Q: What is the target, and where does the binder sit?

A: It is the two-component response regulator VirG from Tritonibacter multivorans, possibly a single domain. The site is a largely helical patch, hydrophobic in the middle and charged at the edges. All structures and binding effects here are computed, not measured, and may be mistaken.

Q: The target sequence is: MAHVLVLEDDPGLRLVFAEALRRQGDRVDAVGSCAEAIAYLRCVCPSLVVLDLKIGSELSLSVADYAALRYPQLPVLCVTGCGMFAHGELFALSPNISCVLRKPVSIQDFRSTVQHMCTTLRCAAS

The starting nanobody, numbered sequentially along its chain, is: QVQLVESGGGLVQVGGSLRLSCVVSGSVSERYLIGWYRQAPGKRREMVADIYYDGLTEYAGSVKGRFTISRDNAKKTSYLQMNNVKPEDTGVYYCRLIYEGEYWGQGTQVTVSS

Here is the predicted structure of the unmutated complex.
């Protein structure tokens, strides 16, 4: 049903997130760097992007900006352990950010949020 | 390099119990998904149970209420407690780990006899 791009630099968490979403029937592609995510988005419009805000030593804002420019209707779920942004500021980082989850993220909350966003938003991936 | 070592398989009578173990060796992050799959002769490998790093469990409908998956993060071990076993539970049980890749054990045979 849904086609999800996951950007997460922790290779263990990246694959666990991907498996959790695949278990509920989603098609998932997972990448570990901003460059990989942008390369993906050049060719493919997914239904949803799961965006870890901090990727290595950088912020993934370039990915959010690219998604907003290329696919203005593509929803973004921001996942962050980063405390550098105050209440409300995370949604201001990109017009595409529709929901935010703070780490540590329960797997159930993560899956439910993705499922909800994909069923209520209209960016077709397949 | 991550390796999985299963143990605890064998012969068990219908209605009996058996406990399988899977020990994870290698890299030591606790943020893995571990679970058990099984394959009966002539059938596709099917999911039995999974347990995520935050303790969330999932079960195949055919085993729910009878099997319990658990994990001991300090020992990097997953356990599958199989209670009230049935003939259809017979098969090779594989431990599966998702972390920096997908890893499988070699499998352990479980045979349910009447």
């Amino acid at each position: 049903m849904a086609h999800v791009l996951v950007l997460e630099d922790d290779p263990g968490l990246r694959l666990v997130f991907a498996e959790a979403l695949r278990r509920q029937g989603d098609r998932v592609d997972a990448v570990g760097s901003c460059a990989e995510a942008i390369a993906y988005l050049r060719c493919v419009c997914p239904s949803l992007v799961v965006l870890d805000l901090k990727i290595g030593s950088e912020l993934s804002l370039s990915v959010a900006d690219y998604a907003a420019l290329r696919y203005p209707q593509l929803p973004v779920l921001c996942v962050t352990g980063c405390g550098m942004f105050a209440h409300g500021e995370l949604f201001a980082l990109s017009p595409n950010i529709s929901c935010v989850l703070r780490k540590p993220v329960s797997i159930q909350d993560f899956r439910s949020t993705v499922q909800h966003m994909c069923t209520t938003l209209r960016c077709a991936a397949s | 390099q991550v390796q999985l070592v299963e143990s605890g398989g064998g012969l068990v009578q219908v209605g009996g119990s058996l406990r399988l173990s899977c020990v994870v060796s290698g890299s030591v992050s606790e943020r893995y998904l571990i679970g058990w799959y099984r394959q009966a002769p002539g059938k596709r490998r099917e999911m039995v149970a999974d347990i995520y790093y935050d303790g969330l469990t999932e079960y195949a409908g055919s085993v729910k209420g009878r099997f319990t998956i658990s994990r001991d993060n300090a020992k990097k071990t997953s356990y599958l407690q199989m209670n009230n076993v049935k003939p259809e539970d017979t098969g090779v049980y594989y431990c599966r780990l998702i972390y920096e890749g997908e890893y499988w054990g070699q499998g352990t045979q479980v045979t349910v006899s009447s």

How do they meet?

A: The binder's CDR2 covers the target's Leu13, Val16, Ala20 and Ile107, while CDR3 lies against Pro11, Gly12, Leu15 and Val16. Binder Asp50, Glu58 and Arg96 form salt bridges with the target's Arg23, Arg111 and Glu19. This design is the first incumbent, the best so far, on which each candidate is built and against which it is judged.

Q: Is the candidate with L33K and L56S a stronger binder?

A: No, it is predicted to be far weaker. Binder Leu33 rests against target Glu19, and Leu56 against target Ile107. The candidate has no reliable placement, so its contacts are unknown. Losing two hydrophobic side chains may cost more than a lysine near Glu19 could repay.

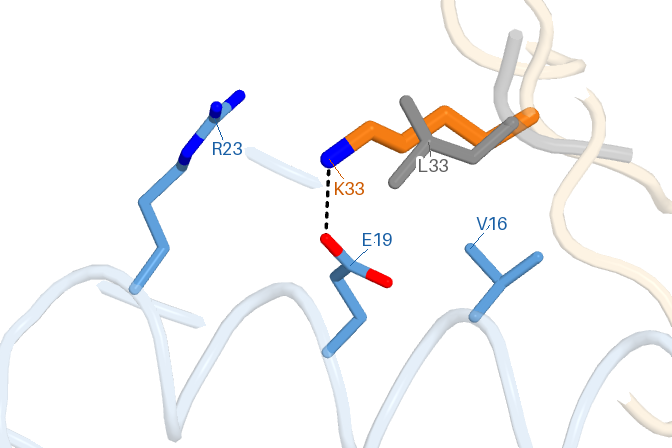
L33K beside target Val16, Glu19 and Arg23, with the old side chain gray, the new one orange and target residues blue. Dashes in these pictures mark polar contacts in a single prediction; some don't hold up in repeat predictions, and the text doesn't count them.

Q: Suppose I order Y52L with Y99K. Should it bind better or worse?

A: Much worse, by prediction. Binder Tyr52 spans the target's Val16, Ala20 and Ile107, and Tyr99 lies on target Gly12. Both broad rings go at once and no trustworthy pose remains, so neither change can be singled out.

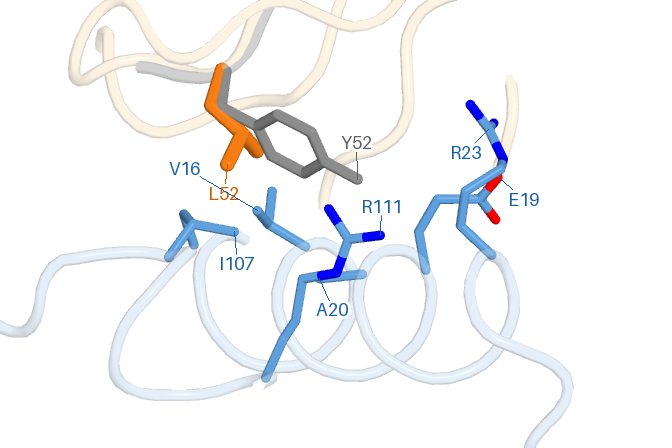
Y52L overlaid on the incumbent's pose, near target Val16, Ala20 and Ile107.

Q: What do D50Q, D54H and E58D do to the strength of the complex?

A: They weaken it greatly in the model. Binder Asp50 and Glu58 pair with target Arg23, Glu58 also reaches Arg111, and Asp54 hydrogen-bonds to the target backbone at Ile107. The new arrangement is uncertain, but removing two charges and shortening a third plausibly undoes this polar network.

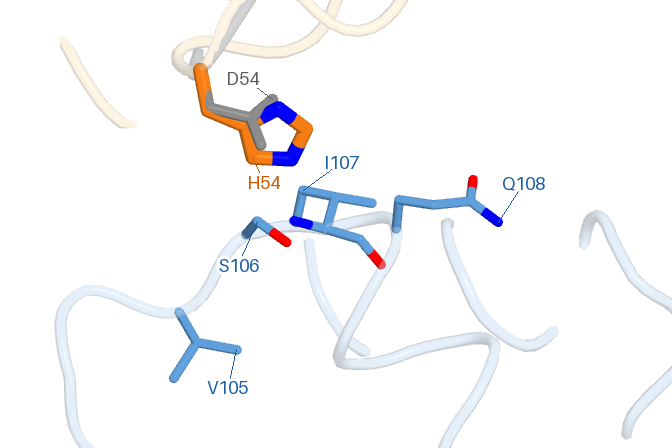
D54H overlaid on the incumbent's pose, near target Ser106, Ile107 and Gln108.

Q: Hypothetically, would D54I with Y99D make binding worse or better?

A: Far worse, computationally, with no dependable pose. Isoleucine cannot make Asp54's side-chain hydrogen bond to target Ile107, and aspartate lacks the ring Tyr99 sets against target Gly12. Either loss could matter.

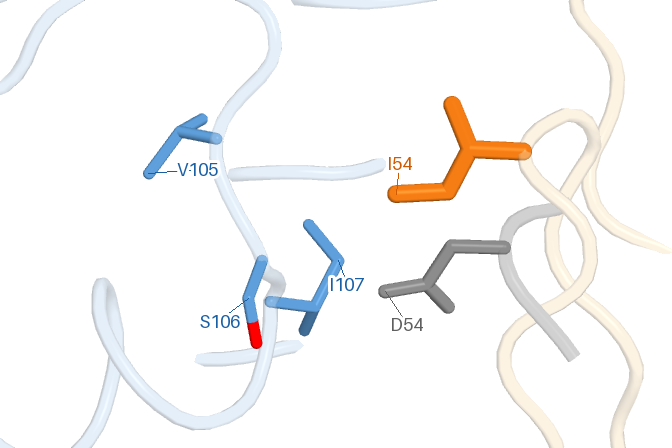
D54I beside target Val105, Ser106 and Ile107.

Q: Does Y53V give a stronger binder?

A: No, a weaker one is predicted. Binder Tyr53 fits against the target's Leu13, Val16 and Ile107. The candidate cannot be placed with confidence; valine, though hydrophobic, may be too short to span that patch.

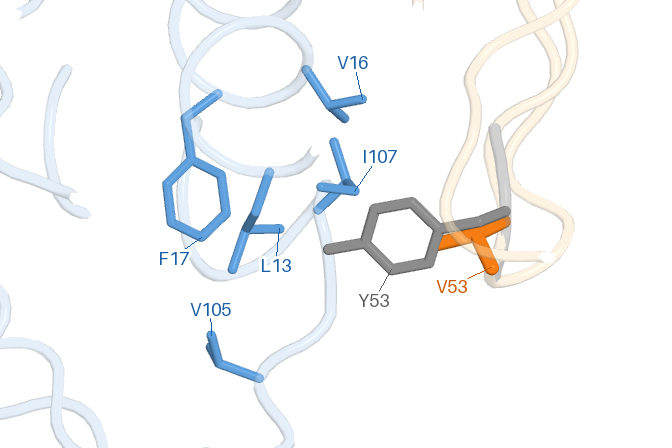
Y53V beside target Leu13, Val16 and Ile107.

Q: If I order Y53H, can I expect better or worse binding?

A: Better; predicted binding improves, and this becomes the incumbent. Histidine keeps a flat ring against the target's Val16 and Ile107, which may be what valine lacks. It loses tyrosine's contact with Leu13, however, so the contacts do not explain the gain.

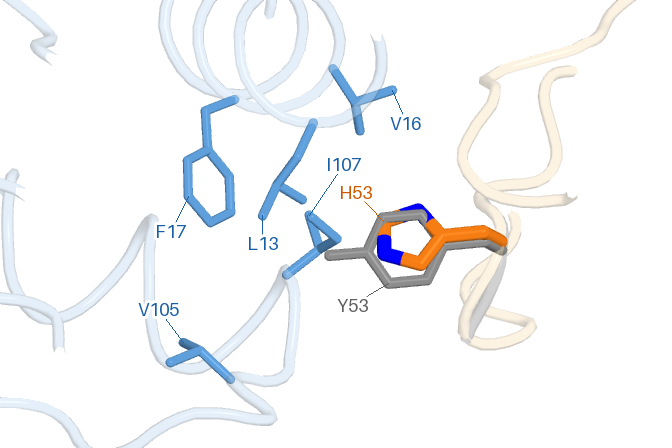
Y53H beside target Leu13, Val16 and Ile107.

Q: How do E30D and L56G affect the complex?

A: They are computed to weaken it sharply. Binder position 30 makes no lasting contact either way, while glycine gives up Leu56's packing on target Ile107. Binder Arg31 and His53 gain contacts with target Asp10 and Leu13, respectively. The missing leucine is the likelier cause, though it is not tested alone.

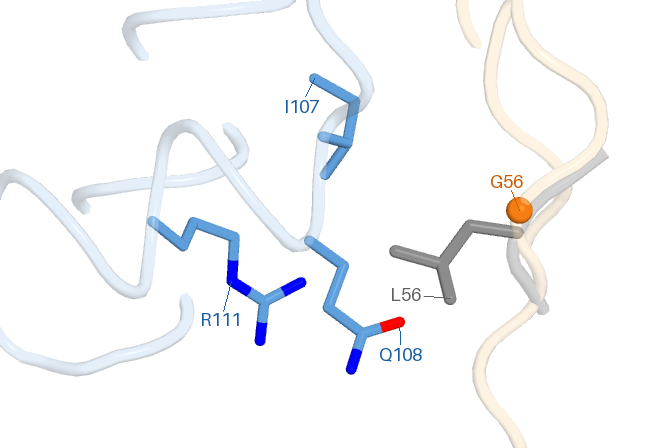
L56G beside target Ile107, Gln108 and Arg111.

Q: Would D54V with E58D help or hurt?

A: It would hurt badly, the model suggests, leaving no credible pose. Valine cannot reproduce Asp54's hydrogen bond to target Ile107. Aspartate keeps Glu58's charge but is one carbon shorter, and may struggle to reach both Arg23 and Arg111 on the target.

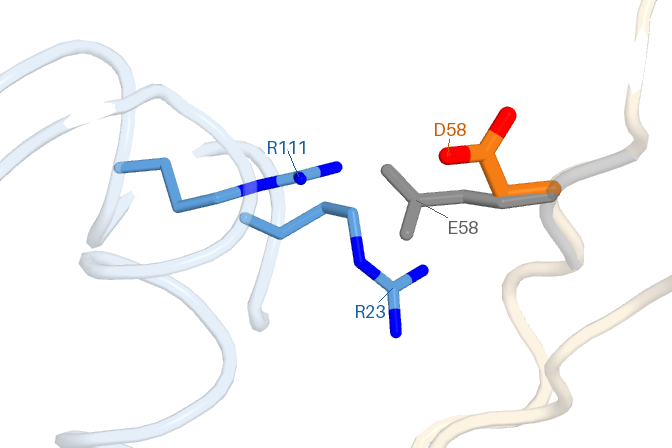
E58D overlaid on the incumbent's pose, near target Arg23 and Arg111.

Q: Is the candidate with R31L, I98L and E100D stronger?

A: Yes, it is predicted to be, and all three changes pass into the new incumbent. Binder position 31 gives up a salt bridge with target Asp10, but neighboring Tyr32 now hydrogen-bonds to Asp10 and packs against target Gly12 and Leu13. Binder Leu98 keeps isoleucine's contacts with target Leu15 and Glu19 and adds Val16. Binder Asp100 only grazes the target around Pro11, where glutamate sat closer, and Tyr99 loses its packing on Gly12. Recruiting Tyr32 may explain the gain, but no single change can take the credit.

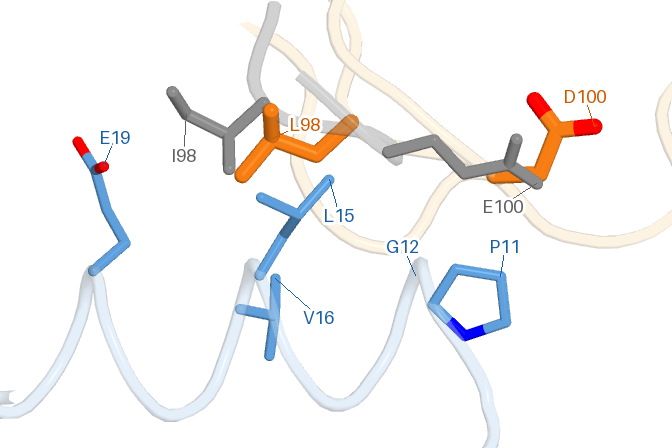
I98L and E100D beside target Pro11, Gly12, Leu15, Val16 and Glu19.

Q: I'm weighing an order for Y32E. Better or worse than the incumbent?

A: Worse; predicted binding drops steeply. Glutamate still touches the target's Gly12 and Val16, but loses Leu13 and replaces the hydrogen bond to Asp10 with a nearby like charge. Repulsion probably compounds the loss of the ring.

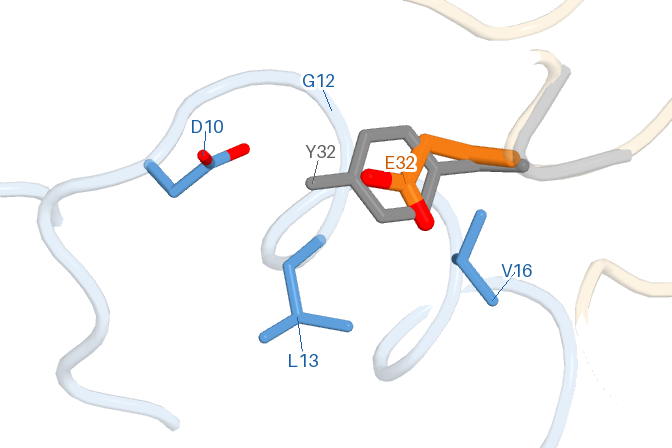
Y32E beside target Asp10, Gly12, Leu13 and Val16.

Q: What do Y32H, Y99H and D100T do to binding strength?

A: They lower it in the prediction. Binder His32 loses the contacts with target Asp10 and Leu13, and Tyr52 loses a hydrogen bond it makes in the incumbent to target Arg111. Binder His99 preserves a backbone-to-backbone hydrogen bond with target Gly12, and Thr100 stays peripheral. Histidine's shorter reach at 32 is a plausible cause, though not isolated.

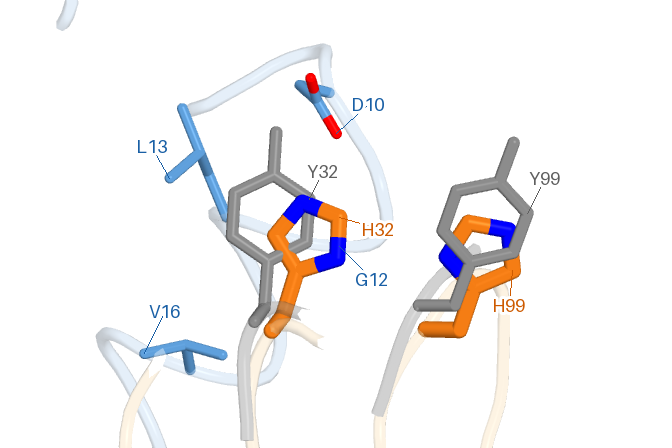
Y32H and Y99H beside target Asp10, Gly12, Leu13 and Val16.

Q: In principle, would L98F make the binder worse or better?

A: Neither; computed binding is about the same, and leucine stays. Phenylalanine meets the same target residues, Leu15, Val16 and Glu19, so the extra bulk seems tolerated without adding anything.

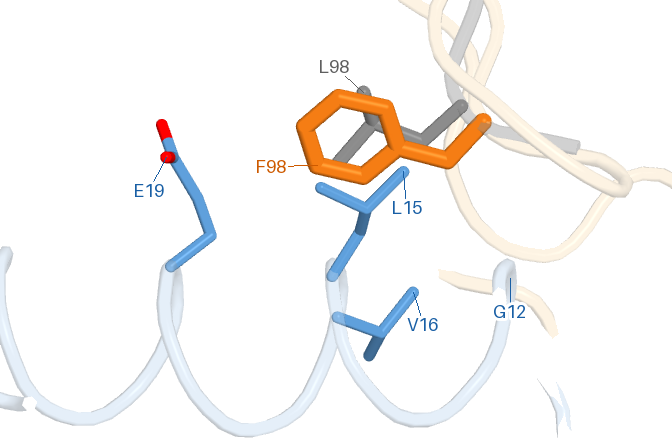
L98F beside target Leu15, Val16 and Glu19.

Q: Is the D54M candidate a stronger binder?

A: No, it is modelled as much weaker. Methionine lies along the target's Pro104, Val105 and Ser106, abandoning aspartate's packing and backbone hydrogen bond at Ile107. Binder His53 also loses Ile107, and Leu33 loses target Glu19. This single change suggests that Asp54 anchors the loop in a way new packing cannot replace.

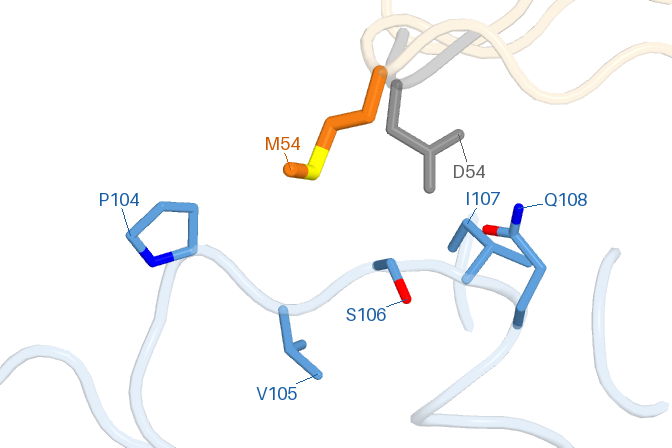
D54M beside target Pro104, Val105, Ser106 and Ile107.

Q: Should an order for H53Y with G101R bring better or worse binding?

A: Better, according to the prediction, and it becomes the incumbent. Binder His53 by now touches only target Ile107; tyrosine adds Leu13, Val16 and a hydrogen bond to the backbone of Val105. Binder position 101 only brushes target Leu15 either way. The contacts point to tyrosine, but histidine outperforms it in the starting design, so the surrounding changes or Arg101 may matter.

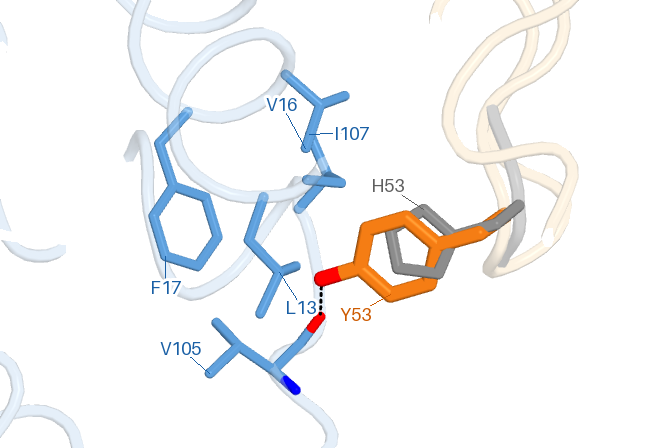
H53Y beside target Leu13, Val16, Val105 and Ile107.

Q: What happens to the complex with E30N, Y53I and D100L?

A: It is expected to weaken greatly. Binder Ile53 holds none of tyrosine's contacts, and Tyr52 loses its hydrogen bond to target Arg111. Binder Leu100 settles on target Pro11, Asp50 is no longer close to the like charge of target Glu19, and position 30 stays off the target. Together with the valine result, this suggests position 53 prefers a ring to a branched side chain, although three changes are mixed here.

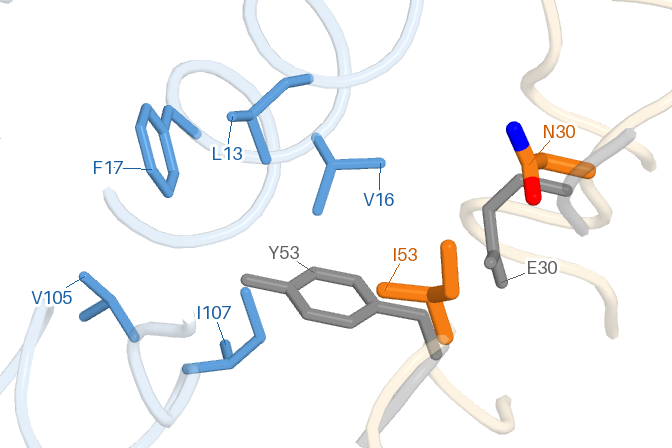
Y53I and E30N, with target Leu13, Val16, Val105 and Ile107.

Q: Hypothetically, would Y52R with L98Y be worse or better?

A: Far worse in the model, with no convincing placement. Arginine brings a positive charge to where binder Tyr52 packs and hydrogen-bonds to target Arg111. Tyrosine adds bulk and a hydroxyl where Leu98 meets target Leu15 and Glu19. This pair cannot show which matters more.

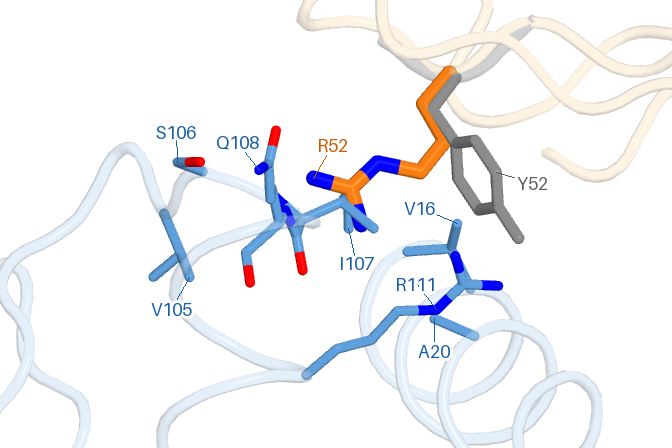
Y52R overlaid on the incumbent's pose, near target Val16, Ala20, Ile107 and Arg111.

Q: Is Y52R alone stronger than the incumbent?

A: No, it is predicted to be far weaker even alone. Arginine keeps target Ile107 but loses Val16, Ala20 and the hydrogen bond, and sits near the target's Arg23 and Arg111, which likely repel it. Binder Leu33 and Leu98 both leave target Glu19, though Leu98 picks up Val16.

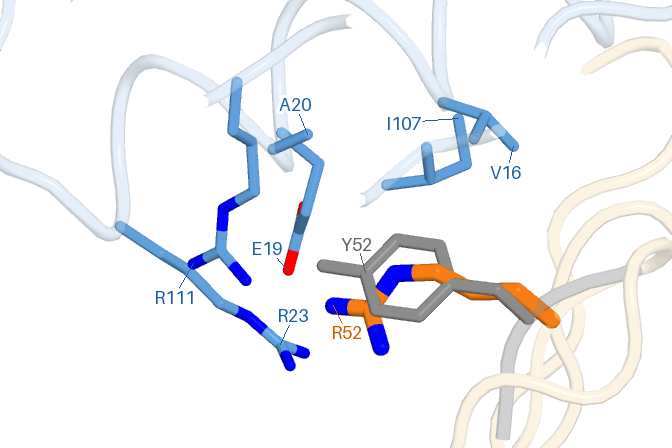
Y52R beside target Val16, Arg23, Ile107 and Arg111.

Q: If I order Y52M, is binding likely to be better or worse?

A: Worse; computed binding falls, though less than with arginine. Methionine retains the target's Val16 and Ile107 but loses Ala20 and the bond to Arg111. Binder Leu33 and Leu98 again leave target Glu19, while Tyr32 gains packing on target Asp10. Hydrophobic bulk seems to do only part of tyrosine's job.

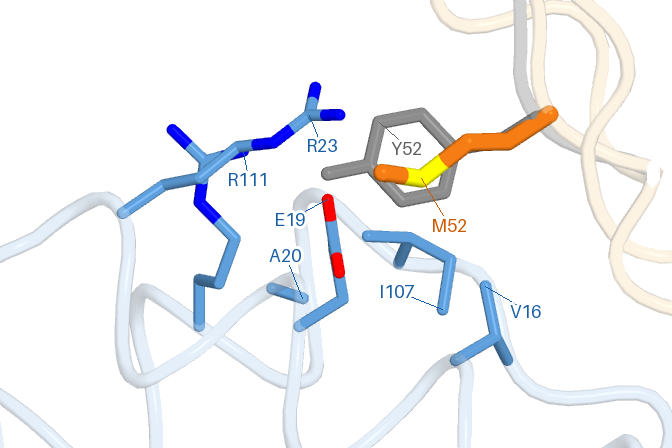
Y52M beside target Val16, Ala20, Ile107 and Arg111.

Q: What does D100S do to the strength of the complex?

A: Nothing notable is predicted, so aspartate stays. Both side chains merely skim the target around Pro11 and Leu15, and the charge appears to contribute little.

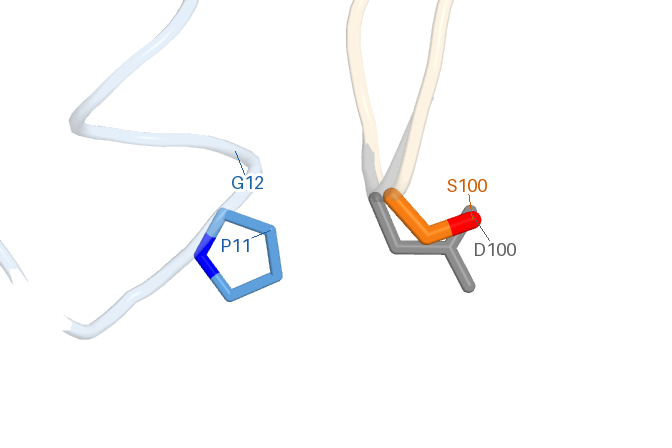
D100S beside target Pro11 and Gly12.

Q: Which design is best overall?

A: The one carrying R31L, I98L, E100D and G101R, with position 53 back to tyrosine. It is predicted to bind far better than the start, with a confidently modelled interface.

Its sequence is: QVQLVESGGGLVQVGGSLRLSCVVSGSVSELYLIGWYRQAPGKRREMVADIYYDGLTEYAGSVKGRFTISRDNAKKTSYLQMNNVKPEDTGVYYCRLLYDREYWGQGTQVTVSS

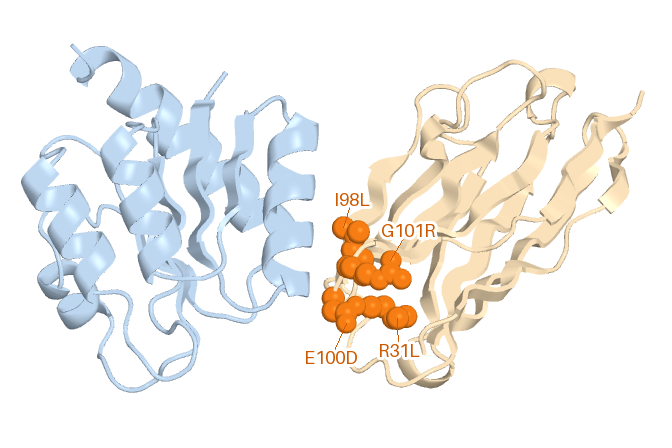
The whole final complex, with the target pale blue, the binder pale orange and side chains that differ from the start as orange spheres.

Q: What does this target want from a binder?

A: The predictions favor aromatic rings over its hydrophobic patch, with polar tips that reach the edges. Binder Tyr32 bonds to target Asp10, Tyr52 to Arg111 and Tyr53 to the Val105 backbone, although histidine can also serve at 53. They also favor Asp54 against the target's Ile107 backbone, and leucine or phenylalanine at binder position 98.

Less certainly, since they are changed only in combination, binder Leu33 and Leu56 are worth keeping, as are Asp50 and Glu58 facing the target's arginines. Binder Arg96 pairs with target Glu19 but is never varied. Binder position 100 accepts aspartate or serine.

The predictions argue against an acid at 32, arginine or methionine at 52, branched aliphatic side chains at 53, and trading the hydrogen bond at 54 for hydrophobic bulk.